# Walking a nanobody across the surface of CutA

The target is the divalent cation tolerance protein CutA from Maritimibacter.

Target sequence: MTDAVEVQITYPDEAAAHGAAAMLVEARLIACGQVGRVTSVYTWEGAVEDEPEWLLTAKTLHAALPALAERVRASHPYDVPQITALPVAWSTPDYLAWIAESVDA

Starting design, a nanobody numbered sequentially from its first residue: QVQLVESGGGLVQPGGSLRLSCAASGFTLSDYRVNWYRQVPGQGLEWVTSINTDGDTYYADSVKGRFTVSRDNPKSTVSLQMNSLKPEDTGVYYCMAIHRYNRHDIHWGQGTQVTVSS

The two are predicted to dock like this:
């Protein structure tokens, strides 16, 4: 079991996702983030909707999650944003060490 | 007709105060988080403050302690009280309302100019 987690956060536009990644890296709350365009599919008022969103996939430590979530919620445009963490079951030792060096937990 | 409209901008000296208003018509603002952004000439859009549907407030570090955001759901308005204004607060201020759960349900205002000059 590693101390690393991958955090997924969705944004309404690319600039918001990139700005969040930059802010979180500068705050040392994540080691890195990847931004990708996704299509979100969900039900609203009885209809299935699909809409473009931008997914920030970030590498960090479990211990950083409370501070990370607080920082994201403060400036996030959504009222209830997706902020979900997946445990990293395995990674290479050098990569895990780099994550730990990059994050202030 | 669905609209979100800012008002209250103007010219003020450093150290002065302004109160901006963001008024909704044609929809129920109580279901929406309201975000305030500002655009400074030569720079991109900067997040300033937000108030969520539960009434929790959030502030950028640059305005914390000087700005206060509040909502009046019966009147479908959000107010931004700006005190101790500085020249760097100059810009066009936009409010944006986004539905608590339907992230596609977004309304932008047209902006109101705030100018702080010495």
């Amino acid at each position: 079991m590693t101390d690393a987690v991958e955090v997924q956060i969705t944004y309404p536009d690319e600039a918001a996702a990139h700005g969040a990644a930059a802010m979180l890296v500068e705050a040392r709350l994540i080691a890195c983030g990847q931004v990708g365009r996704v299509t979100s599919v969900y039900t609203w008022e009885g209809a299935v909707e699909d809409e473009p969103e931008w997914l920030l996939t970030a590498k960090t430590l479990h211990a950083a999650l409370p501070a990370l979530a607080e920082r994201v919620r403060a400036s996030h445009p959504y009222d209830v944003p997706q902020i979900t963490a997946l445990p990293v079951a395995w990674s290479t030792p050098d990569y895990l060490a780099w994550i730990a060096e990059s994050v202030d937990a | 007709q669905v609209q979100l409209v800012e008002s209250g901008g103007g010219l003020v000296q450093p150290g002065g105060s302004l109160r901006l208003s963001c008024a909704a018509s044609g929809f129920t603002l109580s279901d929406y988080r309201v975000n305030w952004y500002r655009q400074v000439p030569g720079q991109g859009l900067e997040w300033v403050t937000s108030i969520n549907t539960d009434g929790d407030t959030y502030y950028a570090d640059s305005v914390k302690g000087r700005f206060t955001v509040s909502r009046d759901n019966p009147k479908s308005t959000v107010s931004l009280q700006m005190n101790s204004l500085k020249p760097e607060d100059t810009g066009v201020y936009y409010c944006m309302a986004i539905h608590r759960y339907n992230r596609h349900d977004i309304h932008w205002g047209q902006g109101t100019q705030v100018t702080v000059s010495s």

Every structure here, and every rise, fall or absence of change, is a computational estimate, not a measurement.

## 1. Y58D + H104R

This double mutant ranks lower than the starting design. In the start, binder Tyr58 in CDR2 hydrogen-bonds to target Arg73 and rests on target Ala74, while His104 in CDR3 hydrogen-bonds to target Glu51. Asp58 still touches Ala74 but loses the bond to Arg73 and comes close to target Glu70. Arg104 forms a salt bridge with target Glu49. One plausible reason for the drop is repulsion between the acidic Asp58 and Glu70, though the pair was tested only together. The start remains the best design.

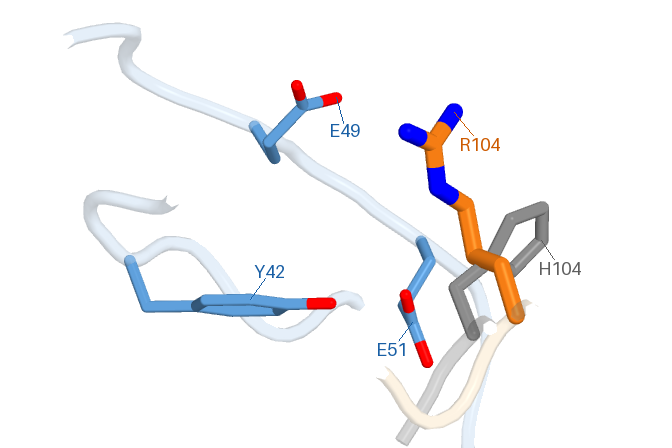
Close-up of H104R near target residues Tyr42, Glu49 and Glu51, with the old side chain in gray, the new one in orange and the target in blue. In every panel, a dashed line is a polar contact in that particular model; the discussion ignores those that don't recur across predictions.

## 2. N35I + N102K

Here the predicted effect is positive, and both mutations carry forward. Asn35 in CDR1 starts with a side-chain hydrogen bond to the backbone of target Pro77; Ile35 gives that up but still lies against the proline. In CDR3, Lys102 keeps Asn102's contact with target Trp44. The whole pose shifts: binder Arg33 now forms a salt bridge with target Asp79, and framework Leu45 reaches target Ala15. A likely contribution is that greasy isoleucine suits a proline surface better than polar asparagine, but the shares of the two mutations cannot be separated.

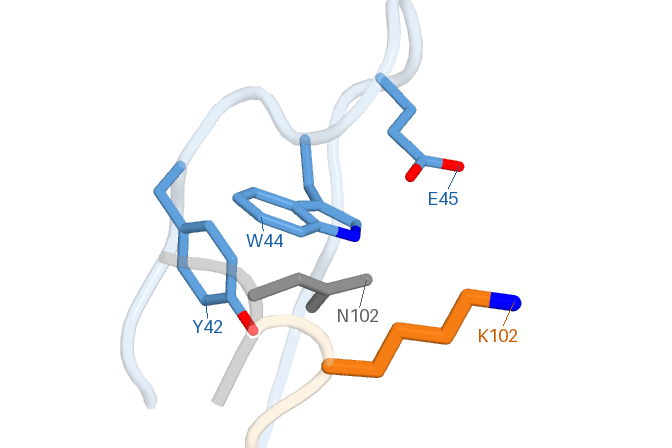
Close-up of N102K beside target residues Trp44 and Glu45, with Tyr42 nearby.

## 3. Y58F

This single mutant brings a large predicted loss. Phenylalanine differs from tyrosine only by lacking the hydroxyl group. In the best design so far, Tyr58 rests on target Ala74 and no longer bonds to Arg73, so the recorded contacts offer no hydrogen bond to lose. With Phe58, the model cannot settle on a reliable placement at all. The contacts do not explain why so small a change has so large an effect, and Tyr58 is kept.

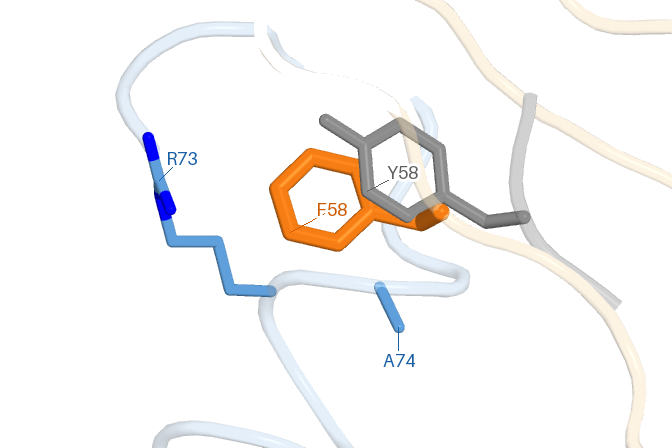
Close-up of Y58F near target residues Arg73 and Ala74.

## 4. S50M

Predicted affinity falls steeply with this mutation. Ser50, in CDR2, is a small residue that only grazes target Ala74 and Ser75. Methionine is much longer, and once it is in place the model gives no dependable interface. The probable reason is size: a side chain already this close to the target leaves little space for a bulkier one. The best design so far keeps its serine.

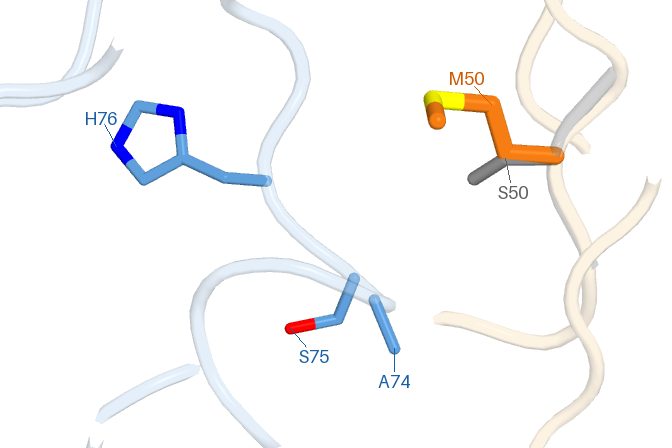
Close-up of S50M, laid onto the earlier design's pose, near target residues Ala74, Ser75 and His76.

## 5. I98Q + Y101F

The double mutant ranks far lower than the best design so far. Both positions are in CDR3. Ile98 is nestled against target Pro77 and Tyr78, whereas Tyr101 makes only slight contact with target Trp44. After the change, neither residue has a trustworthy position. Glutamine brings a polar group to a spot where isoleucine meets a largely nonpolar surface, which may account for some of the loss; the part played by Phe101 stays unknown.

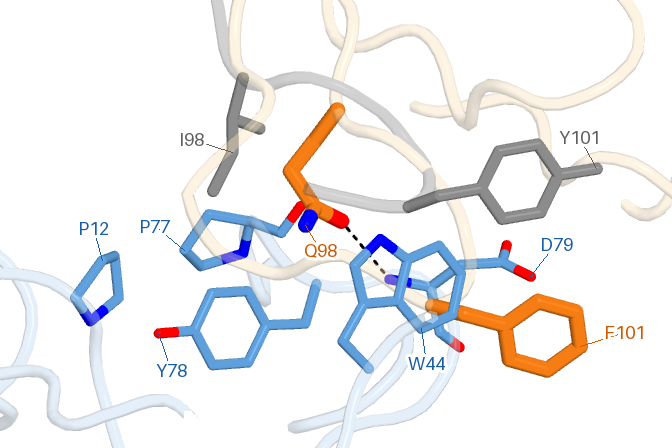
Close-up of I98Q and Y101F, with target residues Pro12, Trp44, Pro77, Tyr78 and Asp79.

## 6. Y101W + K102R

Again the predicted effect is strongly negative. These neighbors in CDR3 both face target Trp44: Tyr101 lightly, Lys102 more fully. Arginine preserves the positive charge at 102, while tryptophan enlarges the aromatic side chain at 101. The model loses its confident interface. Extra bulk at 101 is a reasonable suspect, yet without the single mutants the blame cannot be assigned. Tyr101 and Lys102 both stay.

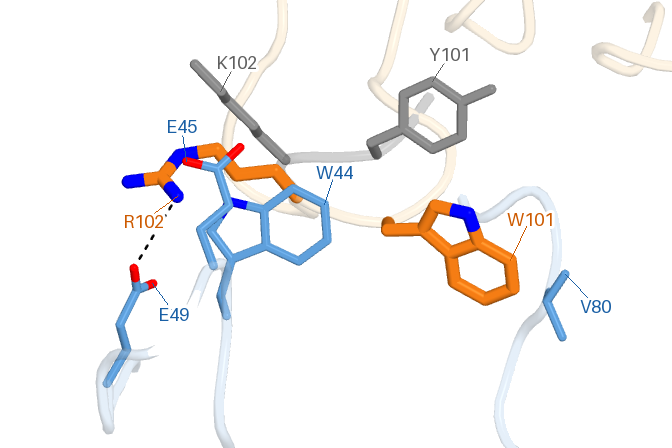
Close-up of Y101W and K102R near target residues Trp44, Glu45, Glu49 and Val80.

## 7. K102N + I106K

A large predicted loss follows from this pair. K102N restores the starting residue at 102, removing a long, charged side chain from target Trp44. I106K does the reverse further along CDR3, placing a charge where Ile106 had rested on target Pro12. No reliable pose remains. Lysine's charge is probably a poor match for the nonpolar proline, although the two mutations were not tested apart.

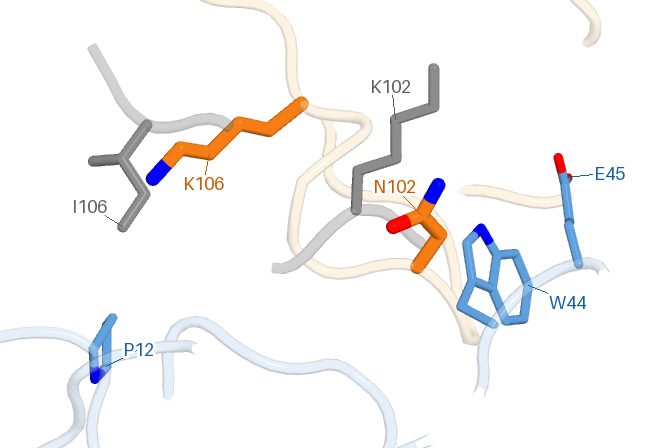
Close-up of K102N and I106K near target residues Pro12, Trp44 and Glu45.

## 8. Y58N + H104Y

This mutant ranks level with the best design so far, which therefore stands. Asn58 is smaller than tyrosine but still touches target Ala74, and Tyr104 keeps the contact His104 had with target Glu51. Since both contacts survive, a neutral result is unsurprising. It remains possible that a small gain at one position hides a small loss at the other.

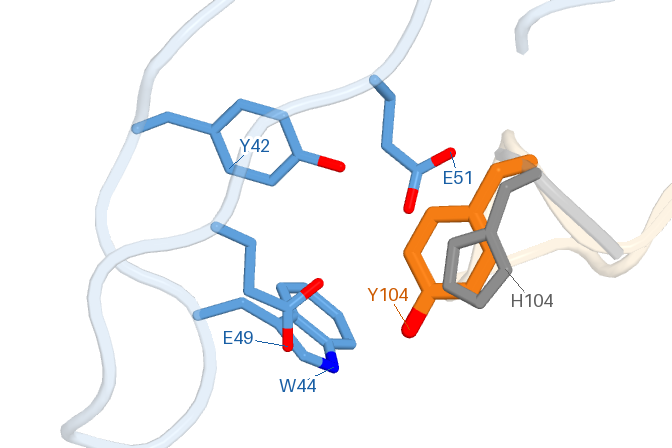
Close-up of H104Y near target residues Tyr42, Trp44, Glu49 and Glu51.

## 9. R33K

Changing this one CDR1 residue produces a predicted gain, so Lys33 joins Ile35 and Lys102 in the best design so far. The contacts alone would suggest otherwise. Arg33 has side-chain hydrogen bonds to the backbone of target His76 and Pro77, touches Tyr78, and forms a salt bridge with Asp79. Lys33 keeps only the hydrogen bond to the backbone of His76. The contact list does not explain the improvement; it does show that more contacts need not mean a better predicted rank.

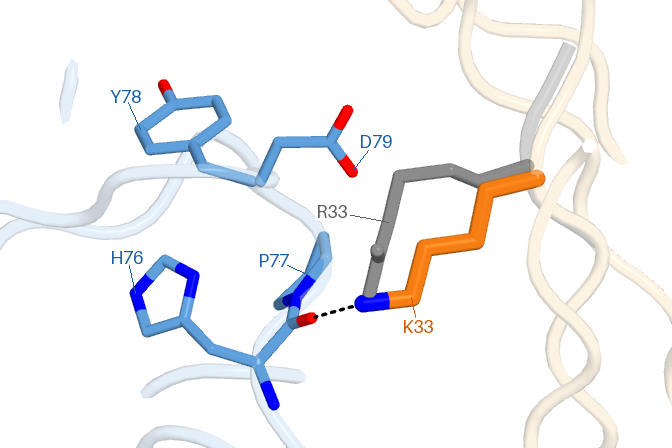
Close-up of R33K near target residues His76, Pro77, Tyr78 and Asp79.

## 10. Y58A

The predicted effect is essentially nil. Alanine removes almost the entire tyrosine side chain, yet residue 58 still meets target Ala74, and framework Trp108 picks up a hydrogen bond to target Asp13. The likely reading is that Tyr58's ring contributes little here. That makes the heavy loss with Y58F, seen in an earlier background, harder still to attribute to a missing hydroxyl, because alanine lacks one too. Tyr58 is retained.

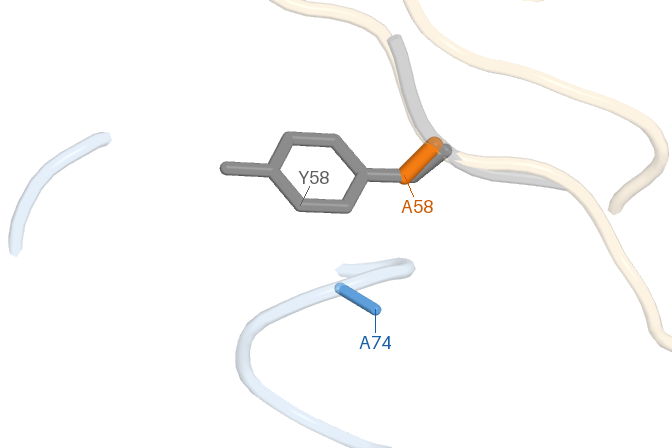
Close-up of Y58A at target residue Ala74.

## 11. K102R + I106L

Together these CDR3 mutations raise the predicted rank, and both are carried forward. Arg102 stays against target Trp44, as Lys102 did, and Leu106 stays against target Pro12, as Ile106 did. Trp108 also gains a hydrogen bond to target Asp13. Each swap conserves the chemistry of its position, positive at 102 and greasy at 106, which may be why the interface tolerates them. Which one supplies the improvement is not resolved.

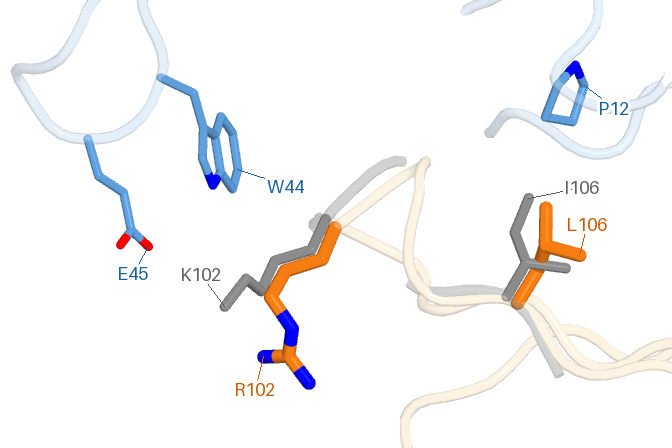
Close-up of K102R and I106L near target residues Pro12, Trp44 and Glu45.

## 12. I35M

Predicted affinity drops sharply for this single mutant. Ile35 sits against target Pro77. Methionine is also nonpolar, but it is longer and more flexible, and with it the model finds no convincing pose. Greasiness alone is evidently not enough at this position; the shape of the side chain probably matters as well. Ile35 remains in the best design so far.

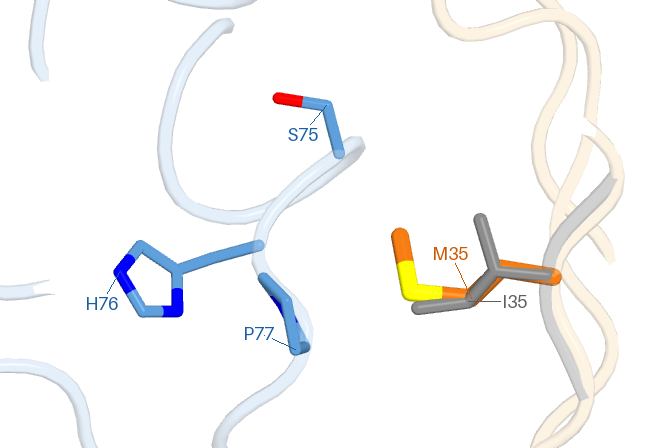
Close-up of I35M, laid onto the earlier design's pose, near target residues Ser75, His76 and Pro77.

## 13. I35V + H104I

This pair ranks far below the best design so far. Val35 is one carbon shorter than the isoleucine that meets target Pro77. At 104 the change is greater: His104 now hydrogen-bonds to target Tyr42 and also touches Glu51 and Glu53, and isoleucine cannot form such a bond. The interface is no longer confidently predicted. Losing a polar partner near two acidic residues is a plausible cause, but I35V may also contribute.

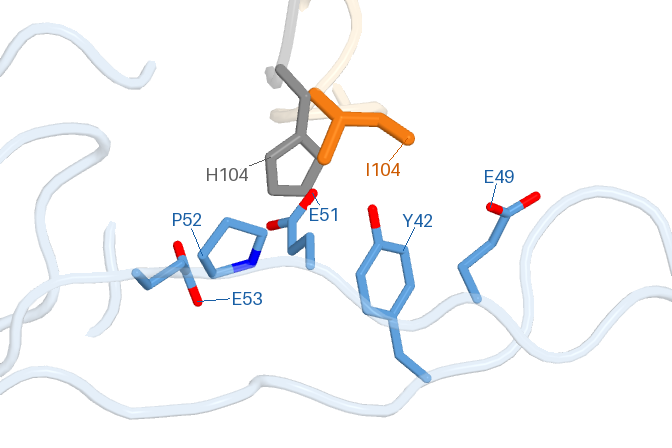
Close-up of H104I near target residues Tyr42, Glu49, Glu51, Pro52 and Glu53.

## 14. I98M + R103L

The result is a large predicted loss, even though a confident pose survives. Met98 keeps target Pro77 and Tyr78 but drops Pro12. Leu103 still touches Tyr78 and now also lies near Tyr42, Glu51 and Glu53. The pose shifts, costing the contact between binder Leu45 and target Ala15 and the salt bridge between binder Asp61 and target Arg71. An uncharged leucine beside two glutamates is perhaps a poor match, though I98M could share the blame.

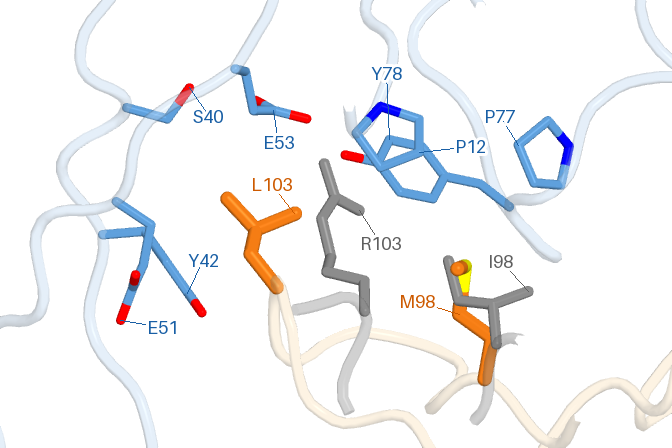
Close-up of I98M and R103L, with target residues Pro12, Ser40, Tyr42, Glu51, Glu53, Pro77 and Tyr78.

## 15. K33R + R102N

Both mutations return to starting residues, and the mutant ranks far lower. Arg33 makes more hydrogen bonds than Lys33, its side chain reaching the backbone of target Arg73, Ala74 and His76. Asn102 still touches target Trp44, but the hydrogen bond from Trp108 to Asp13 disappears. One possible reason is that asparagine lacks the positive charge that can sit favorably against an aromatic ring. The best design so far keeps Lys33 and Arg102.

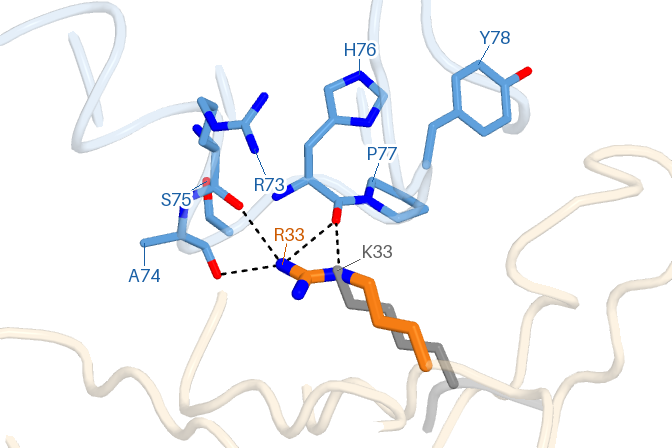
Close-up of K33R near target residues Arg73, Ala74, Ser75, His76, Pro77 and Tyr78.

## 16. Y58Q + I98R

A plain predicted loss this time. Gln58 still meets target Ala74. Arg98, however, touches only Tyr78, where Ile98 had also covered Pro12 and Pro77. The pose moves, and framework Trp47 loses its contacts with target Ala74 and Ser75. A charged arginine probably fits this mostly nonpolar patch less well than isoleucine does, with the caution that Y58Q came along with it.

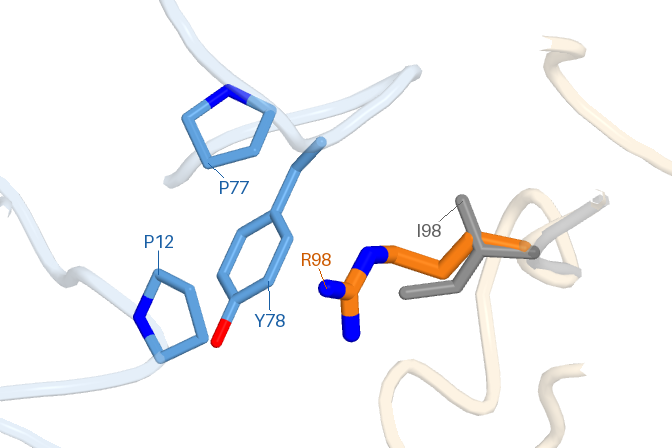
Close-up of I98R, with the old binder laid onto the new pose, near target residues Pro12, Pro77 and Tyr78.

## 17. Y58S + R103K

No meaningful change is predicted. Ser58 keeps the contact with target Ala74 and adds a side-chain hydrogen bond to that residue's backbone. Lys103 rests on target Tyr78 just as Arg103 did. Swapping one positive side chain for another likely preserves what matters at 103. With nothing gained in rank, the best design so far is unchanged.

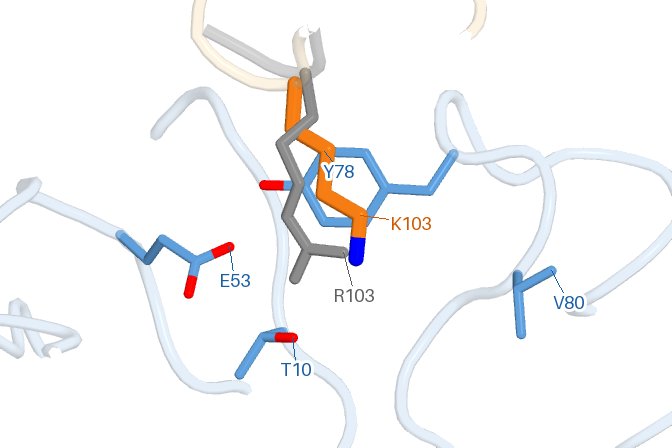
Close-up of R103K near target residues Thr10, Glu53, Tyr78 and Val80.

## 18. I98G + L106Y

This mutant suffers a large predicted loss. Gly98 has no side chain to offer, so the contacts with target Pro12 and Tyr78 vanish and only a faint touch on Pro77 is left. Tyr106 stays on Pro12 and adds a side-chain hydrogen bond to its backbone. The emptied space at 98 is the likelier weakness, but the mutations were not separated.

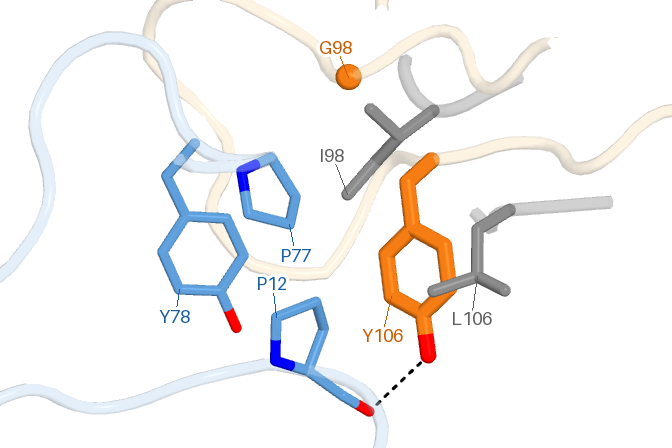
Close-up of I98G and L106Y near target residues Pro12, Pro77 and Tyr78.

## The final design

The best design overall is the one reached with K102R + I106L. Relative to the start it carries R33K, N35I, N102R and I106L, and it ranks far higher by prediction.

Final sequence: QVQLVESGGGLVQPGGSLRLSCAASGFTLSDYKVIWYRQVPGQGLEWVTSINTDGDTYYADSVKGRFTVSRDNPKSTVSLQMNSLKPEDTGVYYCMAIHRYRRHDLHWGQGTQVTVSS

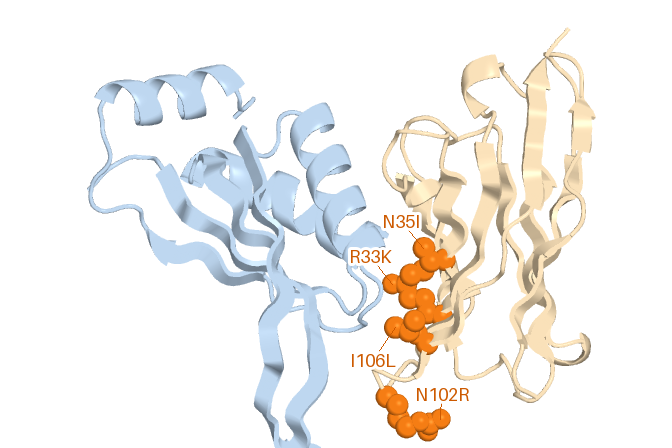
The whole final complex, with the target in pale blue, the binder in pale orange and the side chains that differ from the start shown as orange spheres.

## What this target wants from a binder

The predictions favor a greasy core. Ile98 covers target Pro12, Pro77 and Tyr78, and all four replacements tried there rank lower, though always alongside a second mutation. Ile35 faces Pro77; methionine alone is heavily penalized, and valine fares badly in a pair. At 106, leucine or isoleucine suits Pro12, while lysine and tyrosine appear only in losing pairs.

Around that core, polar and charged side chains matter. A long, positive residue at 102 is favored against target Trp44, and both returns to asparagine accompany large losses. At 103, lysine seems to replace arginine without harm, whereas leucine appears in a poor pair. His104 meets Tyr42 and two glutamates; tyrosine looks tolerable there, isoleucine doubtful. Lys33 is preferred to arginine in the one clean comparison, for reasons the contacts do not reveal.

Position 58 is permissive toward alanine, and apparently toward asparagine and serine, but phenylalanine is strongly disfavored and an acid near Glu70 looks risky. The predictions also advise against bulk at Ser50, and they give no support for altering Tyr101, whose two replacements were each tested only in a pair.